The target is acylphosphatase, a small enzyme that hydrolyzes acyl phosphates. The binding site spans a loop, the helix that follows it and a strand near the C-terminus. The binder is a 124-residue nanobody, numbered sequentially along its chain.

Target sequence: MKAVHIIVHGVVQGVGFRYFVWRRARAYNIHGWVRNRPDGTVEILAQGEEGMLNEFIKEVKIGPPAAHVTRVDIQESSPDFTLNDFEIRF

Starting nanobody: EVQLVESGGGLVQPGGSLRLSCAASGRSFRVLAMGWYRQAPGKGRELVAGIDGITGSTGYADSVKGRFTISRDNAKNTLYLQMNSLRPEDTAVYYCAFIVVLEDDPENLDYDYWGQGTLVTVSS

Every structure and every effect on binding here is computed by a model, not measured. Each variant is compared with the baseline, the best design up to that point.

At the start, the binder's Leu32 (CDR1) rests against the target's Tyr19 and Ile88, while its Ala33, Tyr37 and Ala97 surround the target's Phe90. In CDR3, Ile99 lies against the target's Arg18, Ile88 and Phe90, and Asp110 and Asp112 form salt bridges with Arg18. Asp110 also hydrogen-bonds to the target backbone at Gly16, Arg18 and Tyr19. All substitutions are in the binder.

Relative to the baseline, Ala33→Asp + Ala97→Trp + Asn108→Phe is predicted to bind far worse. Both alanines sat against the target's Phe90, and Asn108 against its Tyr19; the variant cannot be placed reliably. A charge and a bulky ring may fit poorly around Phe90, but the three effects cannot be separated.

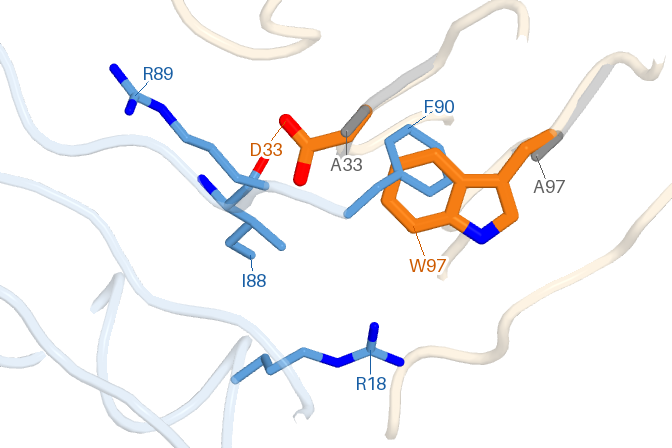
Ala33→Asp and Ala97→Trp overlaid on the earlier pose near target Ile88 and Phe90, with old side chains gray, new ones orange and target residues blue. Throughout, dashed lines are the polar contacts of just the one model drawn; a bond that most other predictions lack is treated as absent in the text.

Predicted binding after Phe98→Met is about the same. Either side chain at this CDR3 position only grazes the target's Phe90, so the ring seems to add little. Phe98 stays.

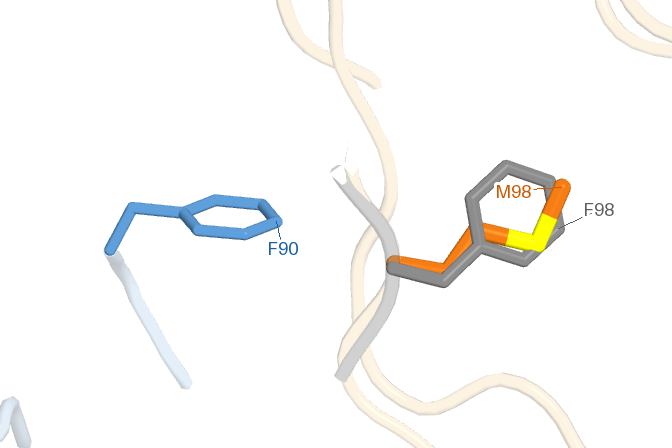
Phe98→Met beside target Phe90.

With Leu32→Ser + Ala97→Gly + Leu109→Asp installed, the nanobody is expected to be a far inferior binder. No dependable complex emerges. Each substitution trims or replaces a nonpolar contact: Leu32 with the target's Tyr19 and Ile88, Ala97 with Phe90, and Leu109 with Val15. Any or all could be responsible.

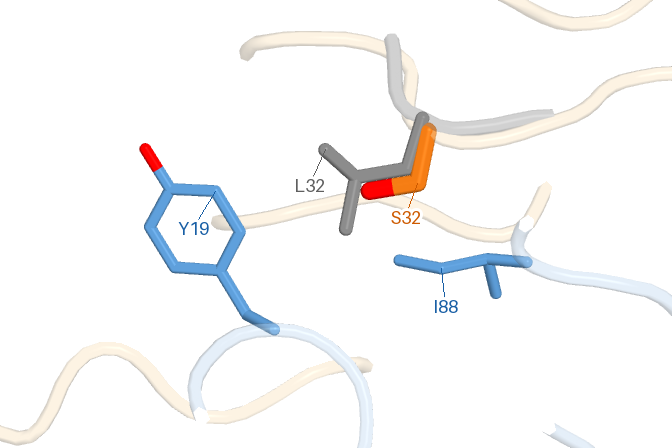
Leu32→Ser overlaid on the earlier pose near target Tyr19 and Ile88.

Ile54→Phe + Thr55→Ser is computed to be favorable for binding. In CDR2, Ile54 touched the target's Trp22; phenylalanine keeps that contact and reaches Arg26. Position 55 only brushes the target's Asp85 either way, and Asp110 loses its bond to the Tyr19 backbone. An aromatic partner for Trp22 is a plausible, though not isolated, source of the gain. This variant becomes the baseline.

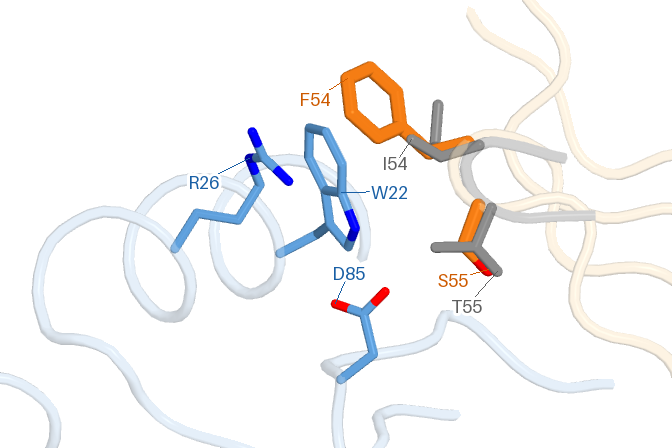
Ile54→Phe and Thr55→Ser with target Trp22, Arg26 and Asp85.

As a result of Ile99→Leu, much predicted affinity is lost. Isoleucine nestled among the target's Arg18, Ile88 and Phe90, whereas the leucine variant has no trustworthy placement. The two are isomers, which suggests that the shape of the side chain matters here beyond its hydrophobicity.

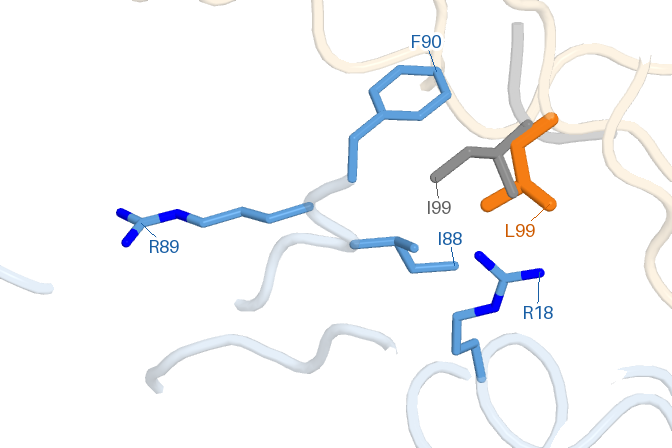
Ile99→Leu with target Arg18, Ile88, Arg89 and Phe90.

The binder with Ile99→Arg + Asp110→Glu + Asp112→Asn is expected to bind far less avidly than the baseline. Its position on the target is uncertain. All three original residues contacted the target's Arg18. The variant puts a positive charge beside that arginine, lengthens one acidic partner and neutralizes the other.

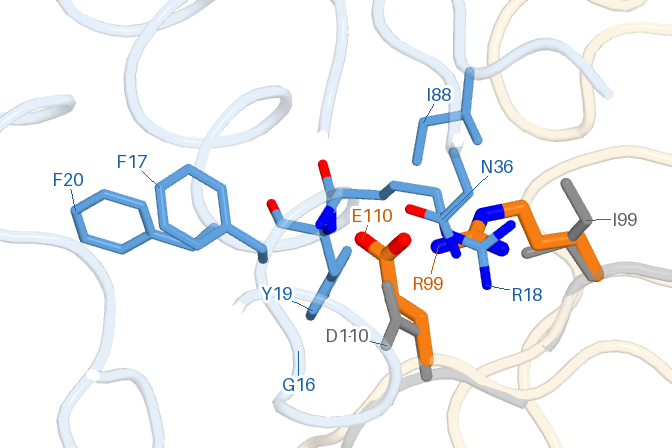
Asp110→Glu and Ile99→Arg overlaid on the earlier pose near target Gly16, Arg18, Tyr19 and Ile88.

Relative to the baseline, Arg30→Ile + Asp52→Asn + Asn108→Gly is predicted to bind worse. Ile30 gives up arginine's hydrogen bond to the target's Tyr19, and Gly108 only skims Tyr19 and Gly16. Asn52 stays against the target's Glu87 without the like-charge pairing, but that apparently does not compensate. Phe54 also leaves Arg26, and Asp110 trades its Gly16 backbone bond for one to Tyr19.

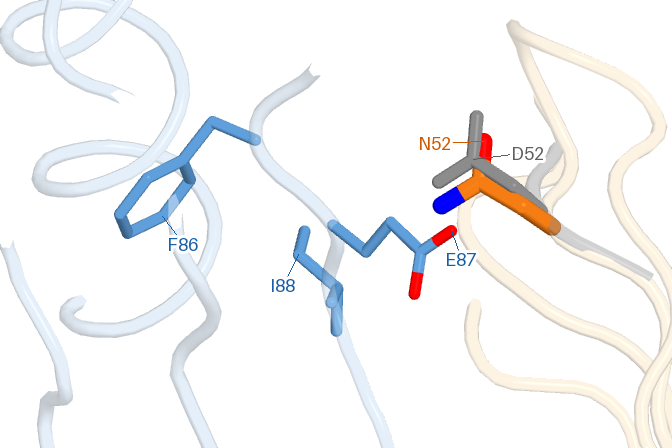
Asp52→Asn with target Phe86, Glu87 and Ile88.

Binding after Arg30→Ile + Asp52→Asn + Asn108→Trp is predicted to be stronger. Again the Arg30 hydrogen bond, the like-charge pairing and Phe54's contact with Arg26 disappear. Trp108, however, lies against the target's Tyr19, and Asp110 gains a backbone bond to Val15. Only position 108 differs from the previous variant, so tryptophan is favored over glycine, probably because its broad ring covers the tyrosine. The separate worth of Ile30 and Asn52 is unknown. All three are carried forward.

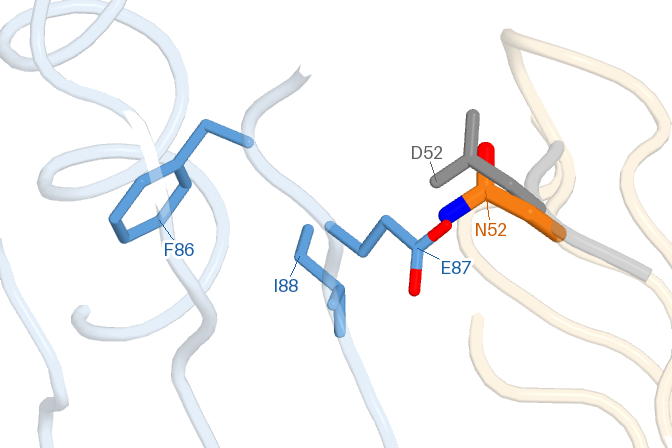
Asp52→Asn alongside target Phe86, Glu87 and Ile88.

With Asn52→Lys installed, the model predicts an inferior binder. Asparagine rested on the target's Glu87; lysine reaches both Glu87 and Asp85 and forms salt bridges with them. These contacts do not explain the decline, though desolvating and ordering a long charged side chain can cost more than its ion pairs return.

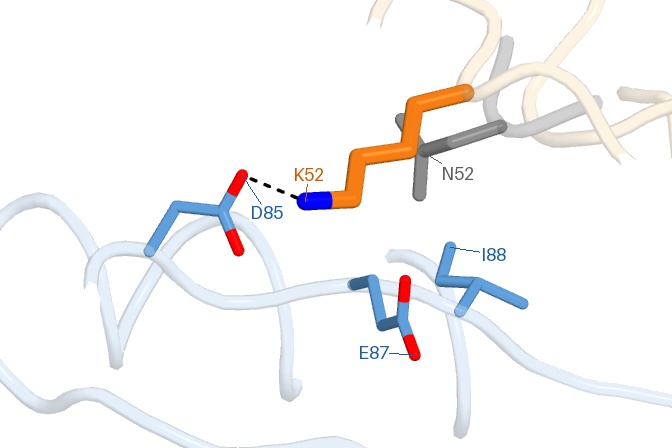
Asn52→Lys with target Asp85, Glu87 and Ile88.

The modelled effect of Leu102→Tyr on binding is favorable. Neither residue at this CDR3 position keeps a consistent contact with the target, so any benefit is presumably indirect, perhaps through the loop's conformation. Tyr102 joins the baseline, in which Phe54 now also touches the target's Tyr19, Trp108 also touches Arg23, and Ile99 no longer rests on Ile88.

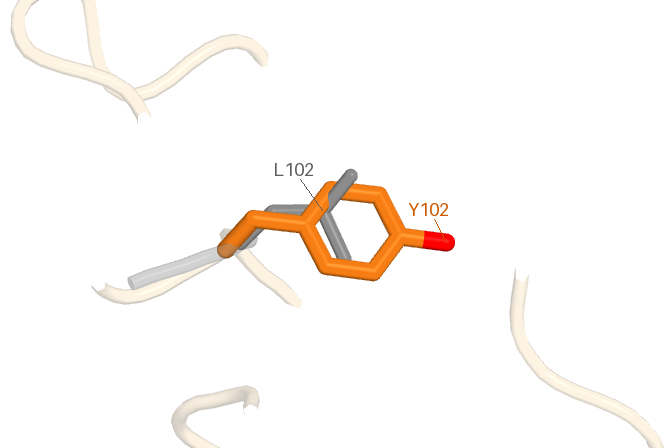
Leu102→Tyr, with no target residue close enough to be drawn.

With Ile99→Leu + Tyr111→Phe, predicted affinity falls sharply. Leu99 keeps the contacts with the target's Arg18 and Phe90 and adds Ile88. Position 111 loses its faint contact with Arg18, and Asp110 its bond to Val15. These shifts hardly account for so large a drop, but it agrees with the earlier result for Leu99 alone.

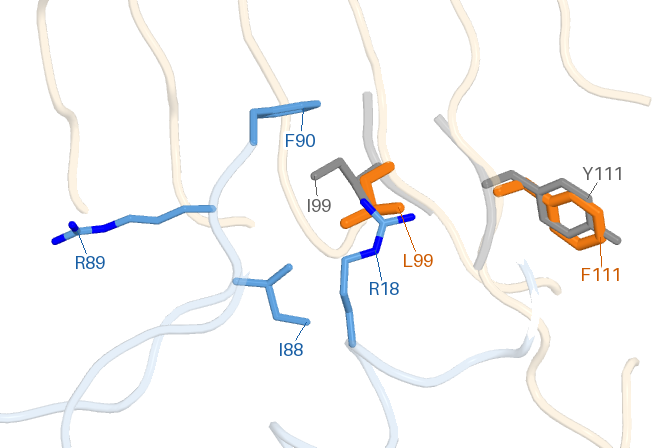
Ile99→Leu and Tyr111→Phe with target Arg18, Ile88 and Phe90.

The binder with Phe54→Val + Phe98→Leu is expected to bind much less avidly. Valine still touches the target's Trp22 but no longer Tyr19, and Asp110's bond to Val15 goes. Leu98 remains at the fringe of Phe90. Since methionine was tolerated at 98, losing the ring at 54 is the likelier cause, although leucine is not tested alone.

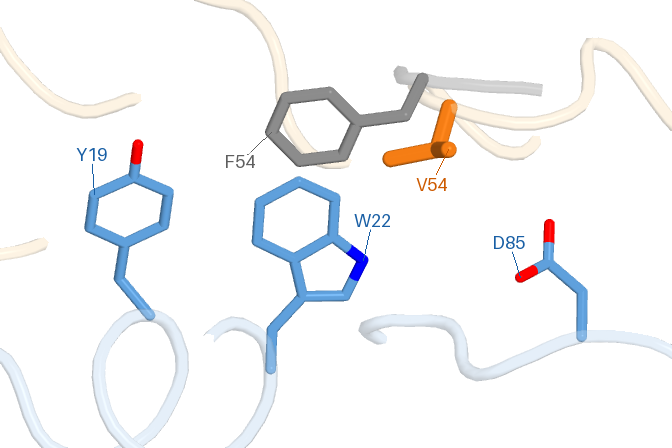
Phe54→Val with target Tyr19, Trp22 and Asp85.

Relative to the baseline, Ser57→Asp + Leu109→Val + Asp112→Tyr is predicted to bind far worse. The model settles on no convincing arrangement. The variant puts an acid where Ser57 bordered the target's Glu87, shortens the side chain covering Val15, and removes a salt bridge to Arg18. Each is a plausible liability.

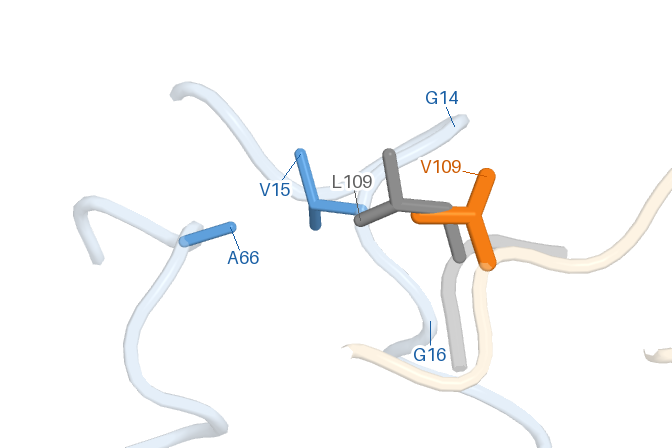
Leu109→Val near target Gly14, Val15, Gly16 and Ala66.

Computed binding after Ile99→Arg is much weaker. Isoleucine's contacts with the target's Arg18 and Phe90 give way to an unresolved interface. A long cation probably suits neither the snug nonpolar space nor the neighboring arginine. This substitution alone may have been enough to cause the drop in the earlier triple variant containing it.

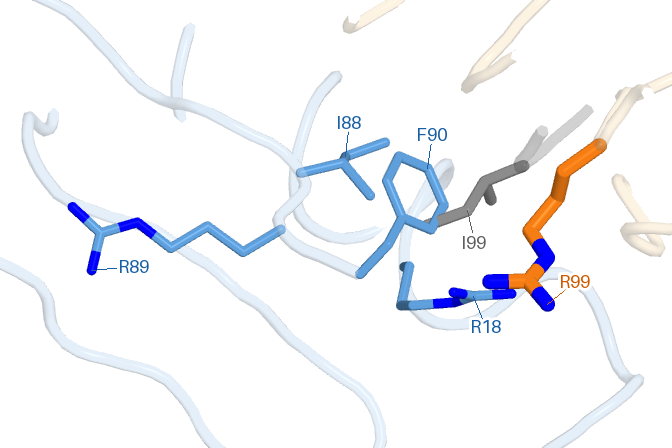
Ile99→Arg with target Arg18, Ile88, Arg89 and Phe90.

With Asp110→Glu installed, the nanobody is predicted to be a markedly inferior binder. Aspartate hydrogen-bonded to the target backbone at Val15, Gly16 and Arg18. Glutamate bonds from Gly16 through Tyr19 and keeps the Arg18 salt bridge, so the contacts alone do not explain the loss. Backbone amides at the start of a helix make a natural anion site, and the extra methylene may strain the fit there.

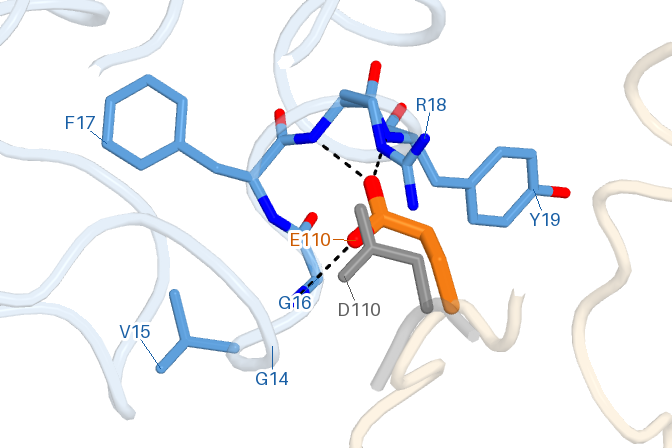
Asp110→Glu with target residues Gly14 through Tyr19.

Val100→Leu + Trp108→Gly + Tyr111→Asp is computed to be strongly unfavorable. Position 100 stays off the target, and 111 stays marginal to its Arg18. Glycine gives up tryptophan's cover of Tyr19 and Arg23. Phe54 leaves Tyr19, Asp110's bonds shift from Val15 and Gly16 to Tyr19, and framework Leu47 meets Phe90. The result fits the earlier preference for Trp108 without isolating it.

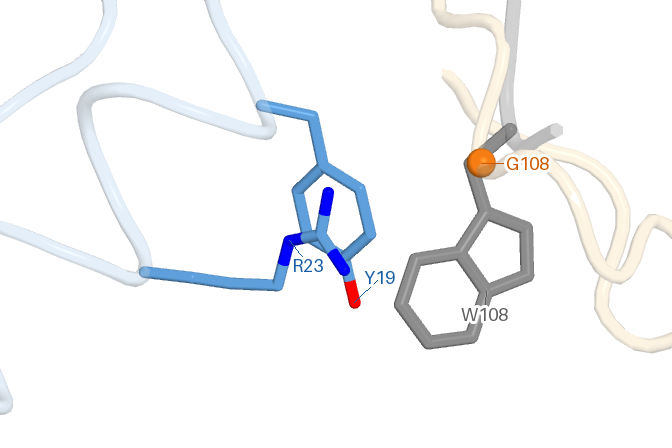
Trp108→Gly with target Tyr19 and Arg23.

Ile30→Trp + Ala97→Met + Tyr111→Glu brings a large predicted loss of affinity. Trp30 loses isoleucine's slight contact with the target's Tyr19, and Glu111, like tyrosine, only brushes Arg18. Met97 remains against Phe90, now joined by the binder's Leu47, while Asp110 swaps its Val15 bond for one to Phe17. Crowding around Phe90 is possible, but no single cause stands out.

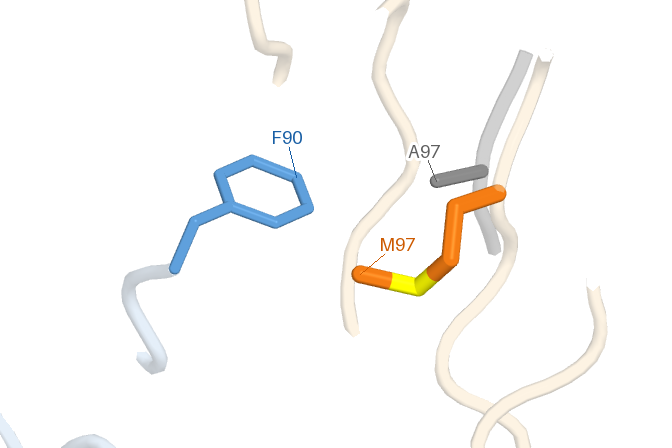
Ala97→Met beside target Phe90.

The binder with Leu109→Ile is expected to bind about as avidly as the baseline. Both isomers cover the target's Val15. Asp110's bond to the Val15 backbone disappears at no evident cost, which argues against that bond alone explaining the earlier drops. Leu109 stays.

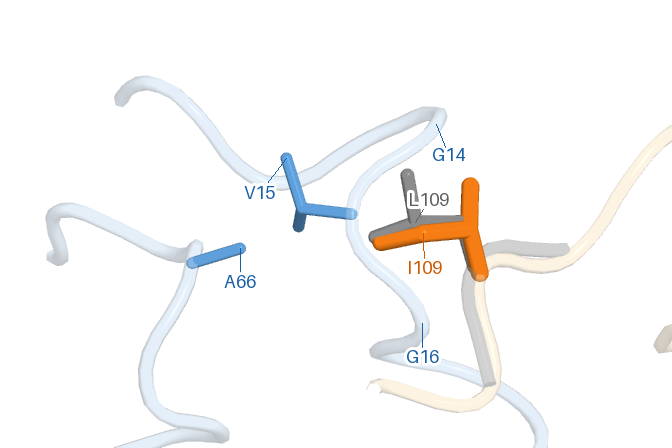
Leu109→Ile with target Gly14, Val15, Gly16 and Ala66.

Relative to the baseline, Ser55→Gly is predicted to bind about the same. Both residues sit at the edge of the target's Asp85, and a new hydrogen bond from the binder's Ser57 to Glu87 brings no clear gain. Ser55 stays.

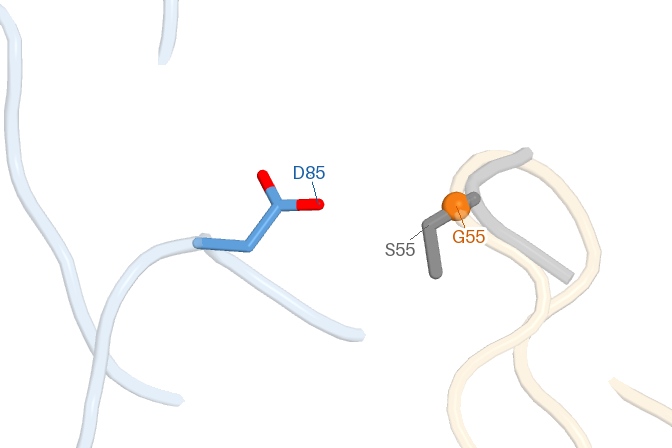
Ser55→Gly beside target Asp85.

The best design overall carries Arg30→Ile + Asp52→Asn + Ile54→Phe + Thr55→Ser + Leu102→Tyr + Asn108→Trp. It is predicted to bind far better than the starting nanobody, and its interface is modelled with confidence.

Final nanobody: EVQLVESGGGLVQPGGSLRLSCAASGRSFIVLAMGWYRQAPGKGRELVAGINGFSGSTGYADSVKGRFTISRDNAKNTLYLQMNSLRPEDTAVYYCAFIVVYEDDPEWLDYDYWGQGTLVTVSS

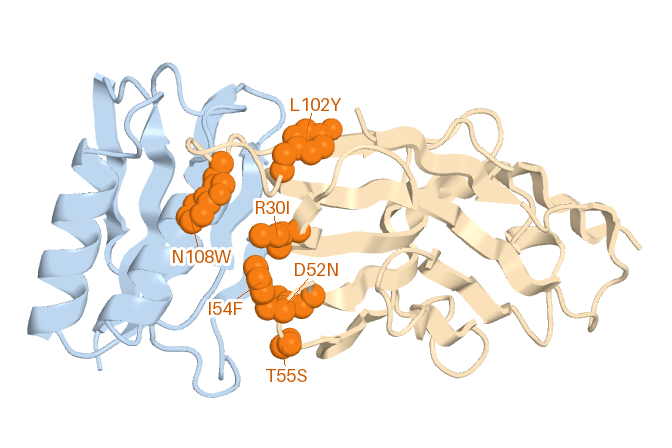
The whole final complex, with the target pale blue, the binder pale orange and side chains that differ from the start as orange spheres.

The predictions favor a closely fitted CDR3 around the target's Arg18. Binder position 99 needs isoleucine between Arg18 and Phe90, in preference to leucine or arginine. Position 110 needs the short carboxylate of aspartate against the loop and helix backbone, with Asp112 providing another salt bridge, though the latter is changed only in combination.

On the helix face, the predictions favor aromatic cover: Trp108 over the target's Tyr19 and Arg23, and Phe54 against Tyr19 and Trp22. The target's Val15 accepts leucine or isoleucine at binder position 109. The best design keeps Leu32 against Tyr19 and Ile88, and small alanines at 33 and 97 beside Phe90, although the evidence for these comes only from combined substitutions. Neutral asparagine is preferred to lysine at 52, and Tyr102 helps without a direct contact. Positions 55 and 98 tolerate some change.

The models argue against stripping the rings from 54 and 108, reshaping 99 or 110 even conservatively, and assuming that extra salt bridges or hydrogen bonds will make a better binder.